A minibinder against a Polaribacter TonB C-terminal domain-containing protein

The target is a TonB C-terminal domain-containing protein from Polaribacter, possibly just one domain of it, and the binder is a helical miniprotein of 75 residues.

Target sequence: MKKLSIVLVISLMTVFSSFANNNDDKVKEEVNNKLRNKIENLLGDYQNILDNSEEKTSVKFLINRKGEIIVLSVNTNKQNIANYIKTKLNYKRTAIKNVKFLKAYTLPIKFVKE

Starting binder: SDELNELKKNALETVKNNNKEFVPSKKLRKKFEKKVKKVFKKVKSEDELLNIFDLLVDFFKKGDKEGYKIFLEAA

This is the structural model for those sequences.
Amino acid sequence: MKKLSIVLVISLMTVFSSFANNNDDKVKEEVNNKLRNKIENLLGDYQNILDNSEEKTSVKFLINRKGEIIVLSVNTNKQNIANYIKTKLNYKRTAIKNVKFLKAYTLPIKFVKE
Amino acid sequence: SDELNELKKNALETVKNNNKEFVPSKKLRKKFEKKVKKVFKKVKSEDELLNIFDLLVDFFKKGDKEGYKIFLEAA
């Protein structure tokens, strides 16, 4: 089985990012990278849900105090893709330090068919 | 604060997105959302918001069609 790479671009939606300093930026980048890696692992092998050579979407989610992912929305018209992402991510526990609880994170997702 | 208010908006969005799956009546869903909004309006701290949100997530996970009634009566 050939392995496929998910191309992920994380966009943070924070209320007060304009006040961040260089140390805060490094912490936010580390959190974003860890969230991306965790979500990539959780999404797993998605080949069976793709009709086309690629699917672009994004997921908006929160992290609660227990470290669980709470999906707010998936930006797609394709219900099967939205359901796949929700099923794989919702309530899954992360062990990522320095996440901001109840803040919205947005992760762009590109599924690529092999 | 503006930060607390943003967290309240995110928490309320979660309730709106998830109550369709465990609150069978559109009328009861609107009543539940309205009650939750009133409760969140009175919250003064992030810790208090997190405590309430933990209870709501527990309701969502259970899929208990009766759990929202307990929240409506307690809140």

The site is mostly strand and loop. It takes in the target's strands and connecting loop from K60 to S73, helical K86, and the loop residues N90, Y91 and K100 to A104. The binder meets it with its first and third helices. Every structure here is computed, and every verdict on binding comes from a prediction rather than a measurement. Each round alters the parent sequence, meaning the best design so far, and is judged against it.

1. Taken on its own, N51I is predicted to disfavor binding. The binder's N51, on helix 3, hydrogen-bonds to the target's R65. Isoleucine has no polar group to offer and only grazes the arginine, so the lost bond is the likely cost. N51 stays.

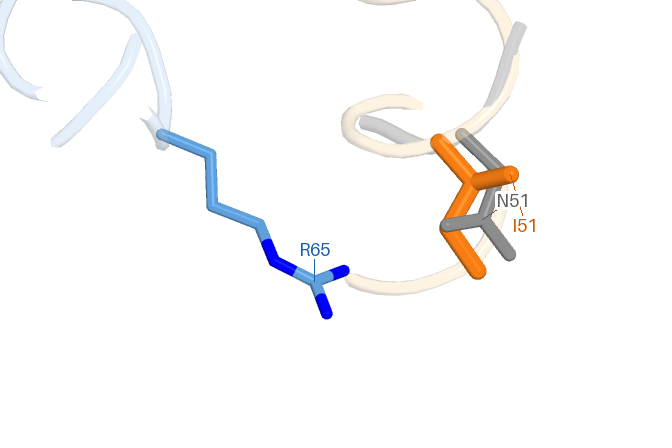
N51I beside R65, with the old side chain in gray, the new one in orange and target residues in blue. Here and below, any dashes link polar atoms that lie close in one sampled model; the text counts only contacts that most of the models share.

2. When D2A is modeled, the complex is about as stable as before. Neither aspartate nor alanine makes a lasting target contact from the start of helix 1, and the change is not kept.

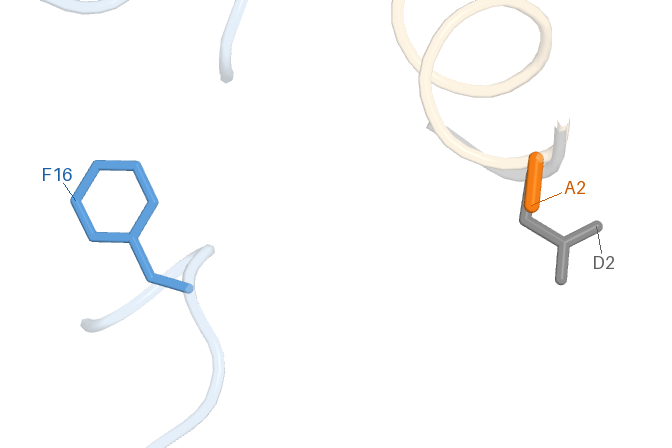
D2A, with the target's F16.

3. Predicted binding with L7Q improves. On helix 1, leucine rests against the target's L102 and K103. Glutamine gives up K103 but still lies against L102, and its amide hydrogen-bonds to the backbone of the target's F101. Satisfying a main-chain group in this loop probably accounts for the gain. Q7 joins the parent sequence.

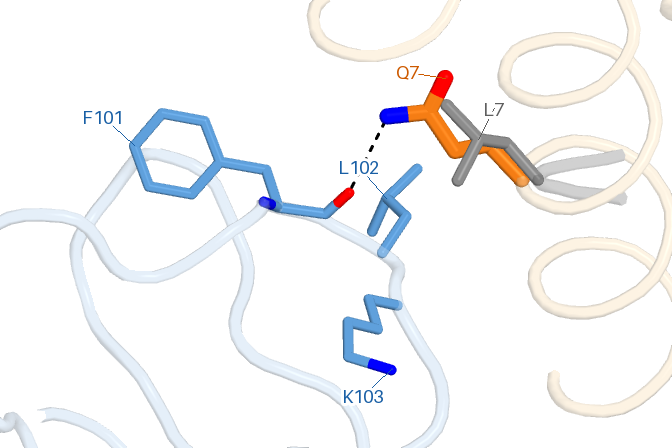
L7Q against the target's F101, L102 and K103.

4. The modeled complex suggests that L50I loosens binding. Both side chains sit on the target's R65, F101 and L102, but the surroundings shift. The binder's E13 and D54 lose their salt bridges to the target's K60 and R65, and the binder's F53 trades the target's N64 for L62. Isoleucine branches closer to the backbone and may seat helix 3 differently, so leucine stays.

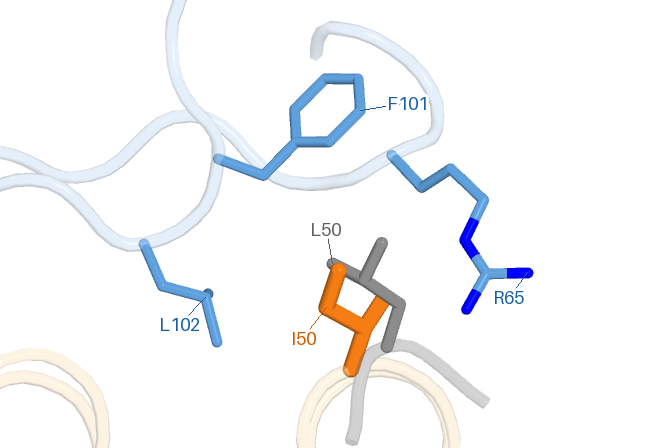
L50I among the target's R65, F101 and L102.

5. With E13V and F53A together, the binder is expected to bind far more weakly, and the model cannot place it reliably. In the parent sequence, E13 pairs with the target's K60 and leans on L72, while F53 covers the target's N64, I70 and L102. Losing either the charge or the large ring could do the damage. Both changes are dropped.

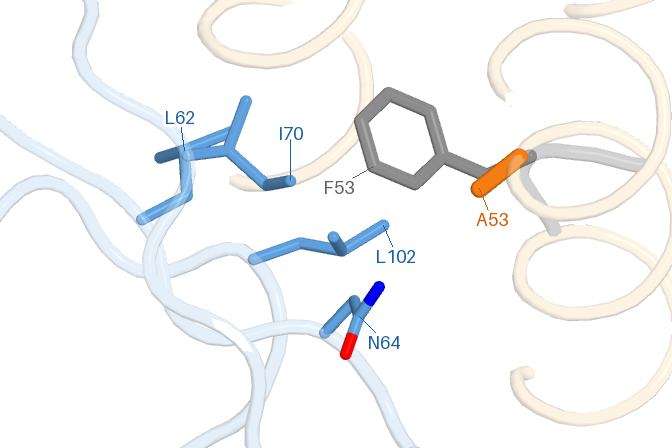
F53A laid onto the earlier pose, with the target's L62, N64, I70 and L102.

6. K61A pushes predicted binding sharply down. The binder's lysine, on helix 3, forms a salt bridge with the target's E68 and lies against Y91. Alanine still touches the tyrosine, which points to the charge pair as the important loss. K61 stays.

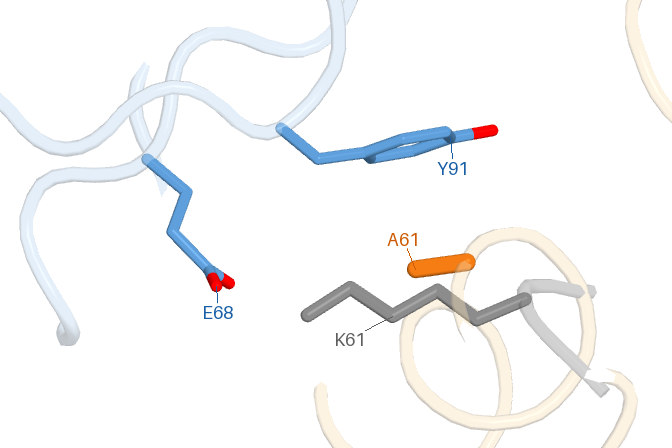
K61A near the target's E68 and Y91.

7. Taken together, Q7M and K61N strongly disfavor binding in the prediction, leaving no dependable pose. Methionine cannot replace Q7's hydrogen bond to the target's F101 backbone, and asparagine has no charge for the target's E68. Given round 6, losing the lysine may be enough, so we learn little about methionine. Neither is kept.

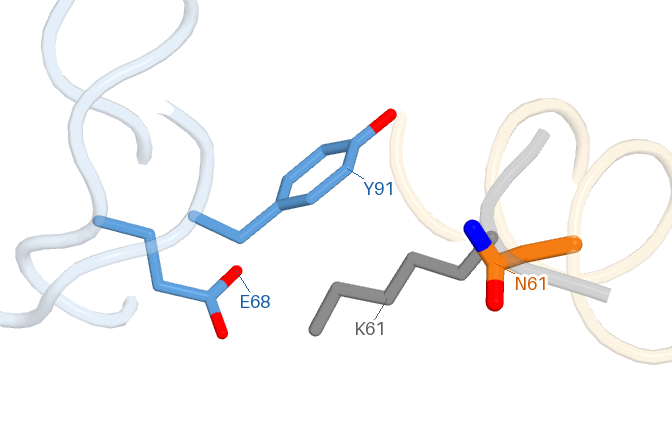
K61N superimposed on the earlier pose, with the target's E68 and Y91.

8. When Q7W and D54Q are modeled, the complex is greatly destabilized and its arrangement becomes uncertain. Tryptophan puts a bulky ring where Q7 meets the target's F101 backbone, while glutamine removes the charge that pairs D54 with the target's R65. The two effects cannot be separated, and both changes are discarded.

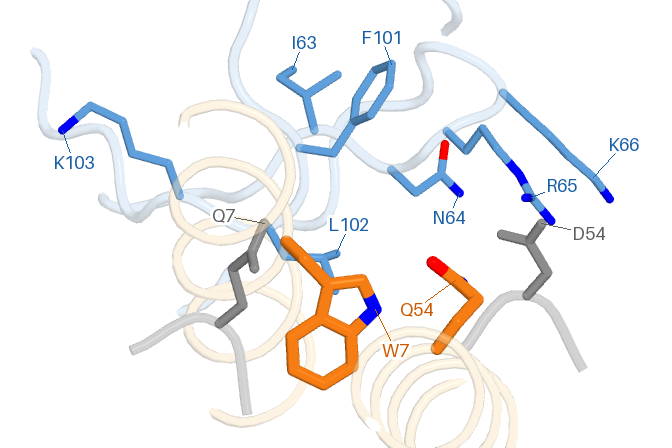
Q7W and D54Q laid onto the earlier pose, with the target's I63 to K66 and F101 to K103.

9. Predicted binding with L50I and F60H worsens. Isoleucine again keeps leucine's partners. The binder's F60 only brushes the target's Y91, whereas histidine rests on it and makes a hydrogen bond. Elsewhere, the binder's F53, V57 and D58 lose the target's N64, I70 and K66, respectively. Since L50I is unfavorable alone, histidine's own effect is unclear, and the parent sequence stands.

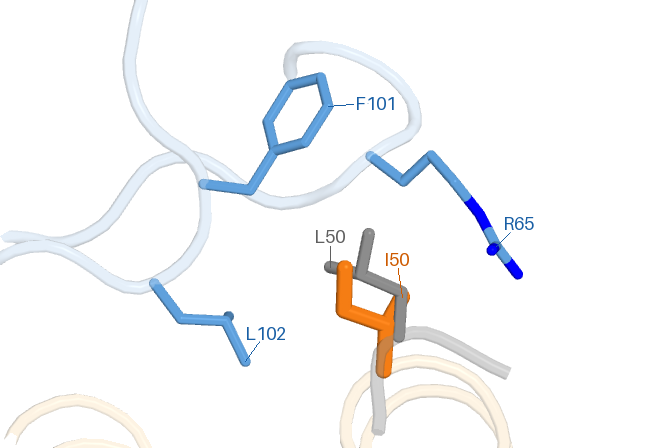
The L50I change of this pair, with the target's R65, F101 and L102.

10. The modeled complex suggests that F59W leaves binding much as it is. Neither ring engages the target from this position on helix 3, so the extra bulk seems to add nothing. F59 stays.

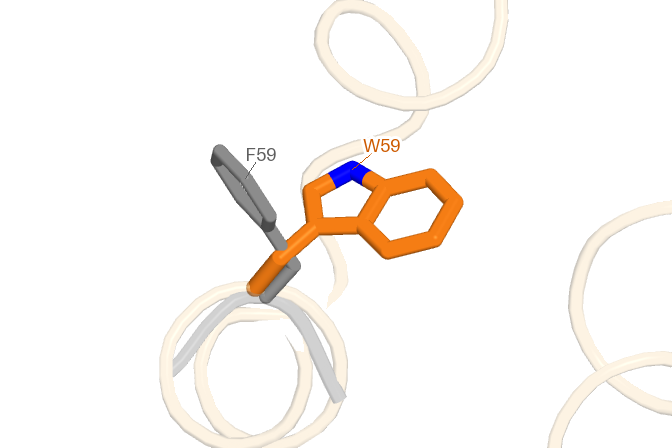
F59W with the old binder laid onto the new pose and no target residue close enough to draw.

11. With K61L, the binder is expected to bind far more weakly, and no reliable pose emerges. Leucine could in principle mimic lysine's hydrocarbon stem against the target's Y91, but it cannot pair with E68. As with alanine, the missing positive charge is the simplest explanation, and K61 is retained.

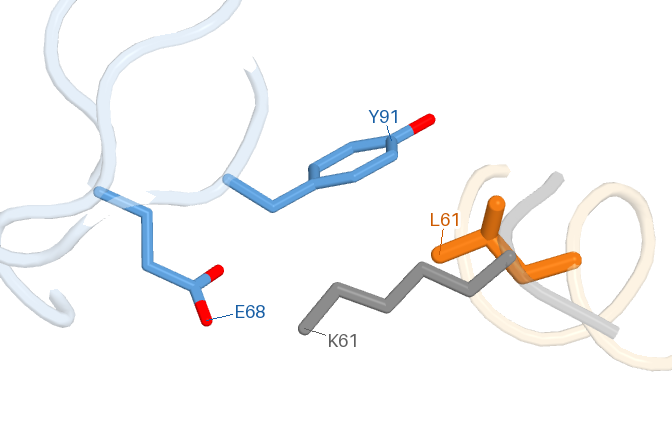
K61L set on the earlier pose, with the target's E68 and Y91.

12. E13R drives computed binding steeply down. Arginine keeps glutamate's contact with the target's L72, but puts a positive charge beside the target's K60, where there was a salt bridge. Turning attraction into repulsion probably explains the drop. E13 stays.

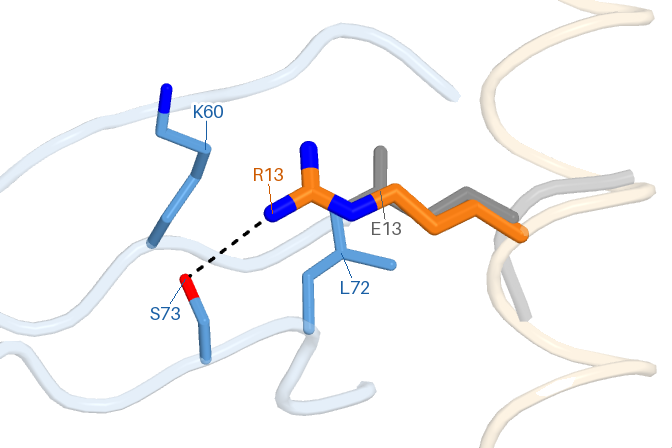
E13R beside the target's K60, L72 and S73.

13. On its own, D58E appears roughly neutral for predicted binding. Both acids reach from helix 3 to form a salt bridge with the target's K66, and the flexible lysine presumably accommodates the extra methylene. The parent sequence keeps aspartate.

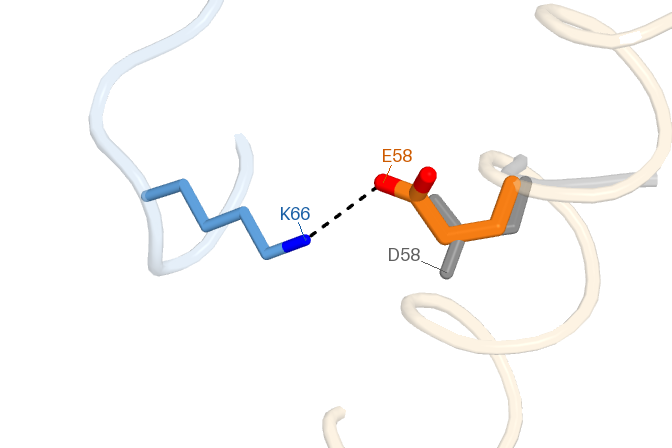
D58E with the target's K66.

14. When L50E and K61E are modeled, the complex is severely destabilized, with no trustworthy placement of the binder. One glutamate replaces the leucine lying on the target's R65, F101 and L102, and the other would face the like charge of the target's E68. Either could be costly, and neither is carried forward.

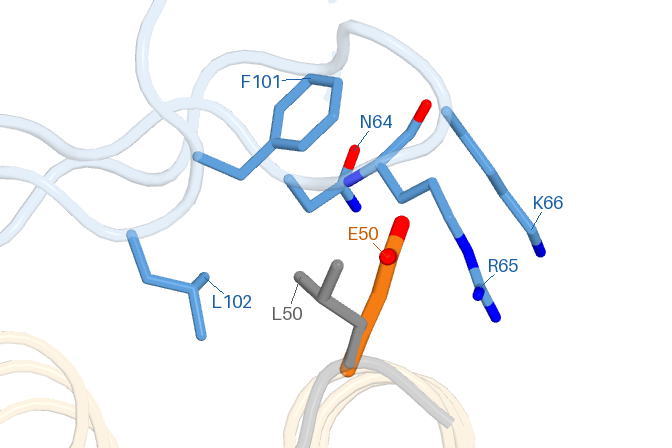
L50E laid onto the earlier pose, with the target's N64, R65, K66, F101 and L102.

15. Computed binding with F60L worsens. Leucine, like phenylalanine, makes only glancing contact with the target's Y91, and the binder's N18 actually gains hydrogen bonds to the target's K86, N90 and V71 backbone. The contacts do not explain this result. F60 stays.

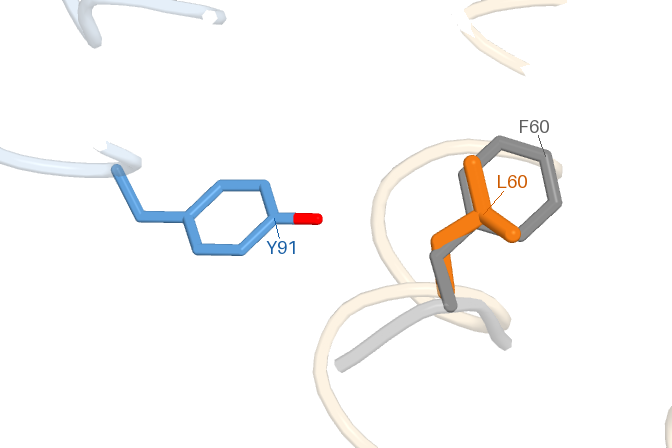
F60L near the target's Y91.

16. The model suggests that N17L with L50E loosens binding greatly, and it settles on no convincing pose. Leucine cannot make N17's hydrogen bond from helix 1 to the backbone of the target's L72, and glutamate again brings charge to the target's hydrophobic F101 and L102. L50E is never tested alone, so the blame cannot be divided. Both are dropped.

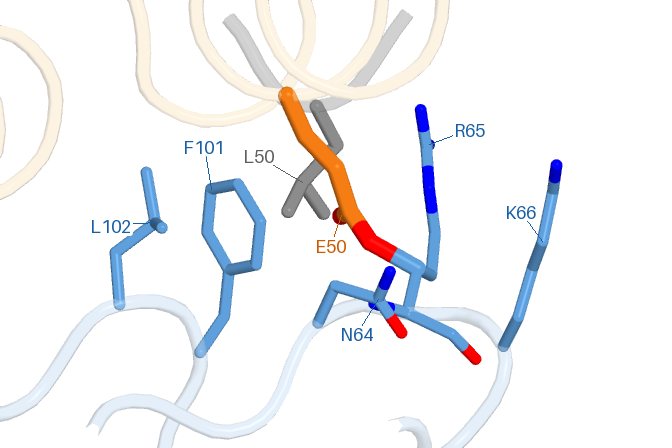
L50E with the target's N64, R65, K66, F101 and L102.

17. With T14A and E21D, both on helix 1, the binder is expected to bind more strongly. Alanine, like threonine, only skims the target's L62, I70 and L72. E21 has no lasting partner, but the shorter aspartate forms a salt bridge with the target's K86. The binder's N17 moves its hydrogen bond from the target's L72 backbone to that of V71, rests on L72, and bonds to K86 through its own backbone. Meanwhile the binder's N10 loses the target's L62. The new bridge may help, or the smaller alanine may let the helix settle, but neither change is isolated. Both are kept.

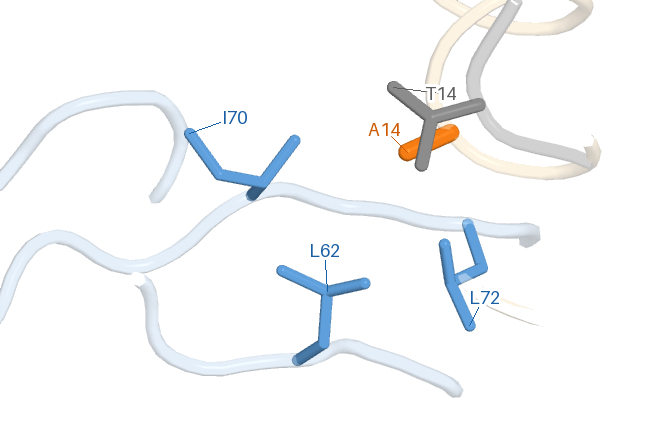
T14A facing the target's L62, I70 and L72.

The best design therefore carries L7Q, T14A and E21D. It is predicted to bind far better than the starting binder, with a confidently modeled interface.

Final binder: SDELNEQKKNALEAVKNNNKDFVPSKKLRKKFEKKVKKVFKKVKSEDELLNIFDLLVDFFKKGDKEGYKIFLEAA

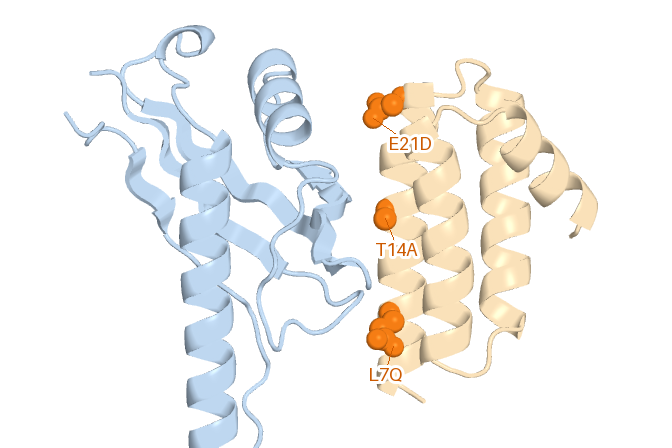
The final complex, with the target in pale blue, the binder in pale orange and the side chains that differ from the start as orange spheres.

For this target, the predictions favor a hydrophobic center ringed by matched charges. The binder's L49, L50, F53 and V57 together cover the target's L62, I70, Y91, F101 and L102, and position 50 prefers leucine to isoleucine. The clearest needs are a positive side chain at binder position 61 for the target's E68 and an acid at position 13 for the target's K60. Acids at binder positions 54, 58 and 21 meet the target's R65, K66 and K86. Either acid serves at 58, while aspartate at 21 is supported only alongside A14.

Amides supply the hydrogen bonds. The binder's Q7, N10 and N17 reach the target's backbone at F101, L102 and V71, N18 meets the target's N90 and Y91, and N51 meets R65. Single changes support the amides at 7 and 51.

The predictions argue against neutralizing the binder's K61, placing a positive charge beside the target's K60, or swapping the binder's N51 for a hydrophobe. They also favor phenylalanine over leucine at binder position 60, despite its slight contact, while the changes tried at positions 2 and 59 offer nothing.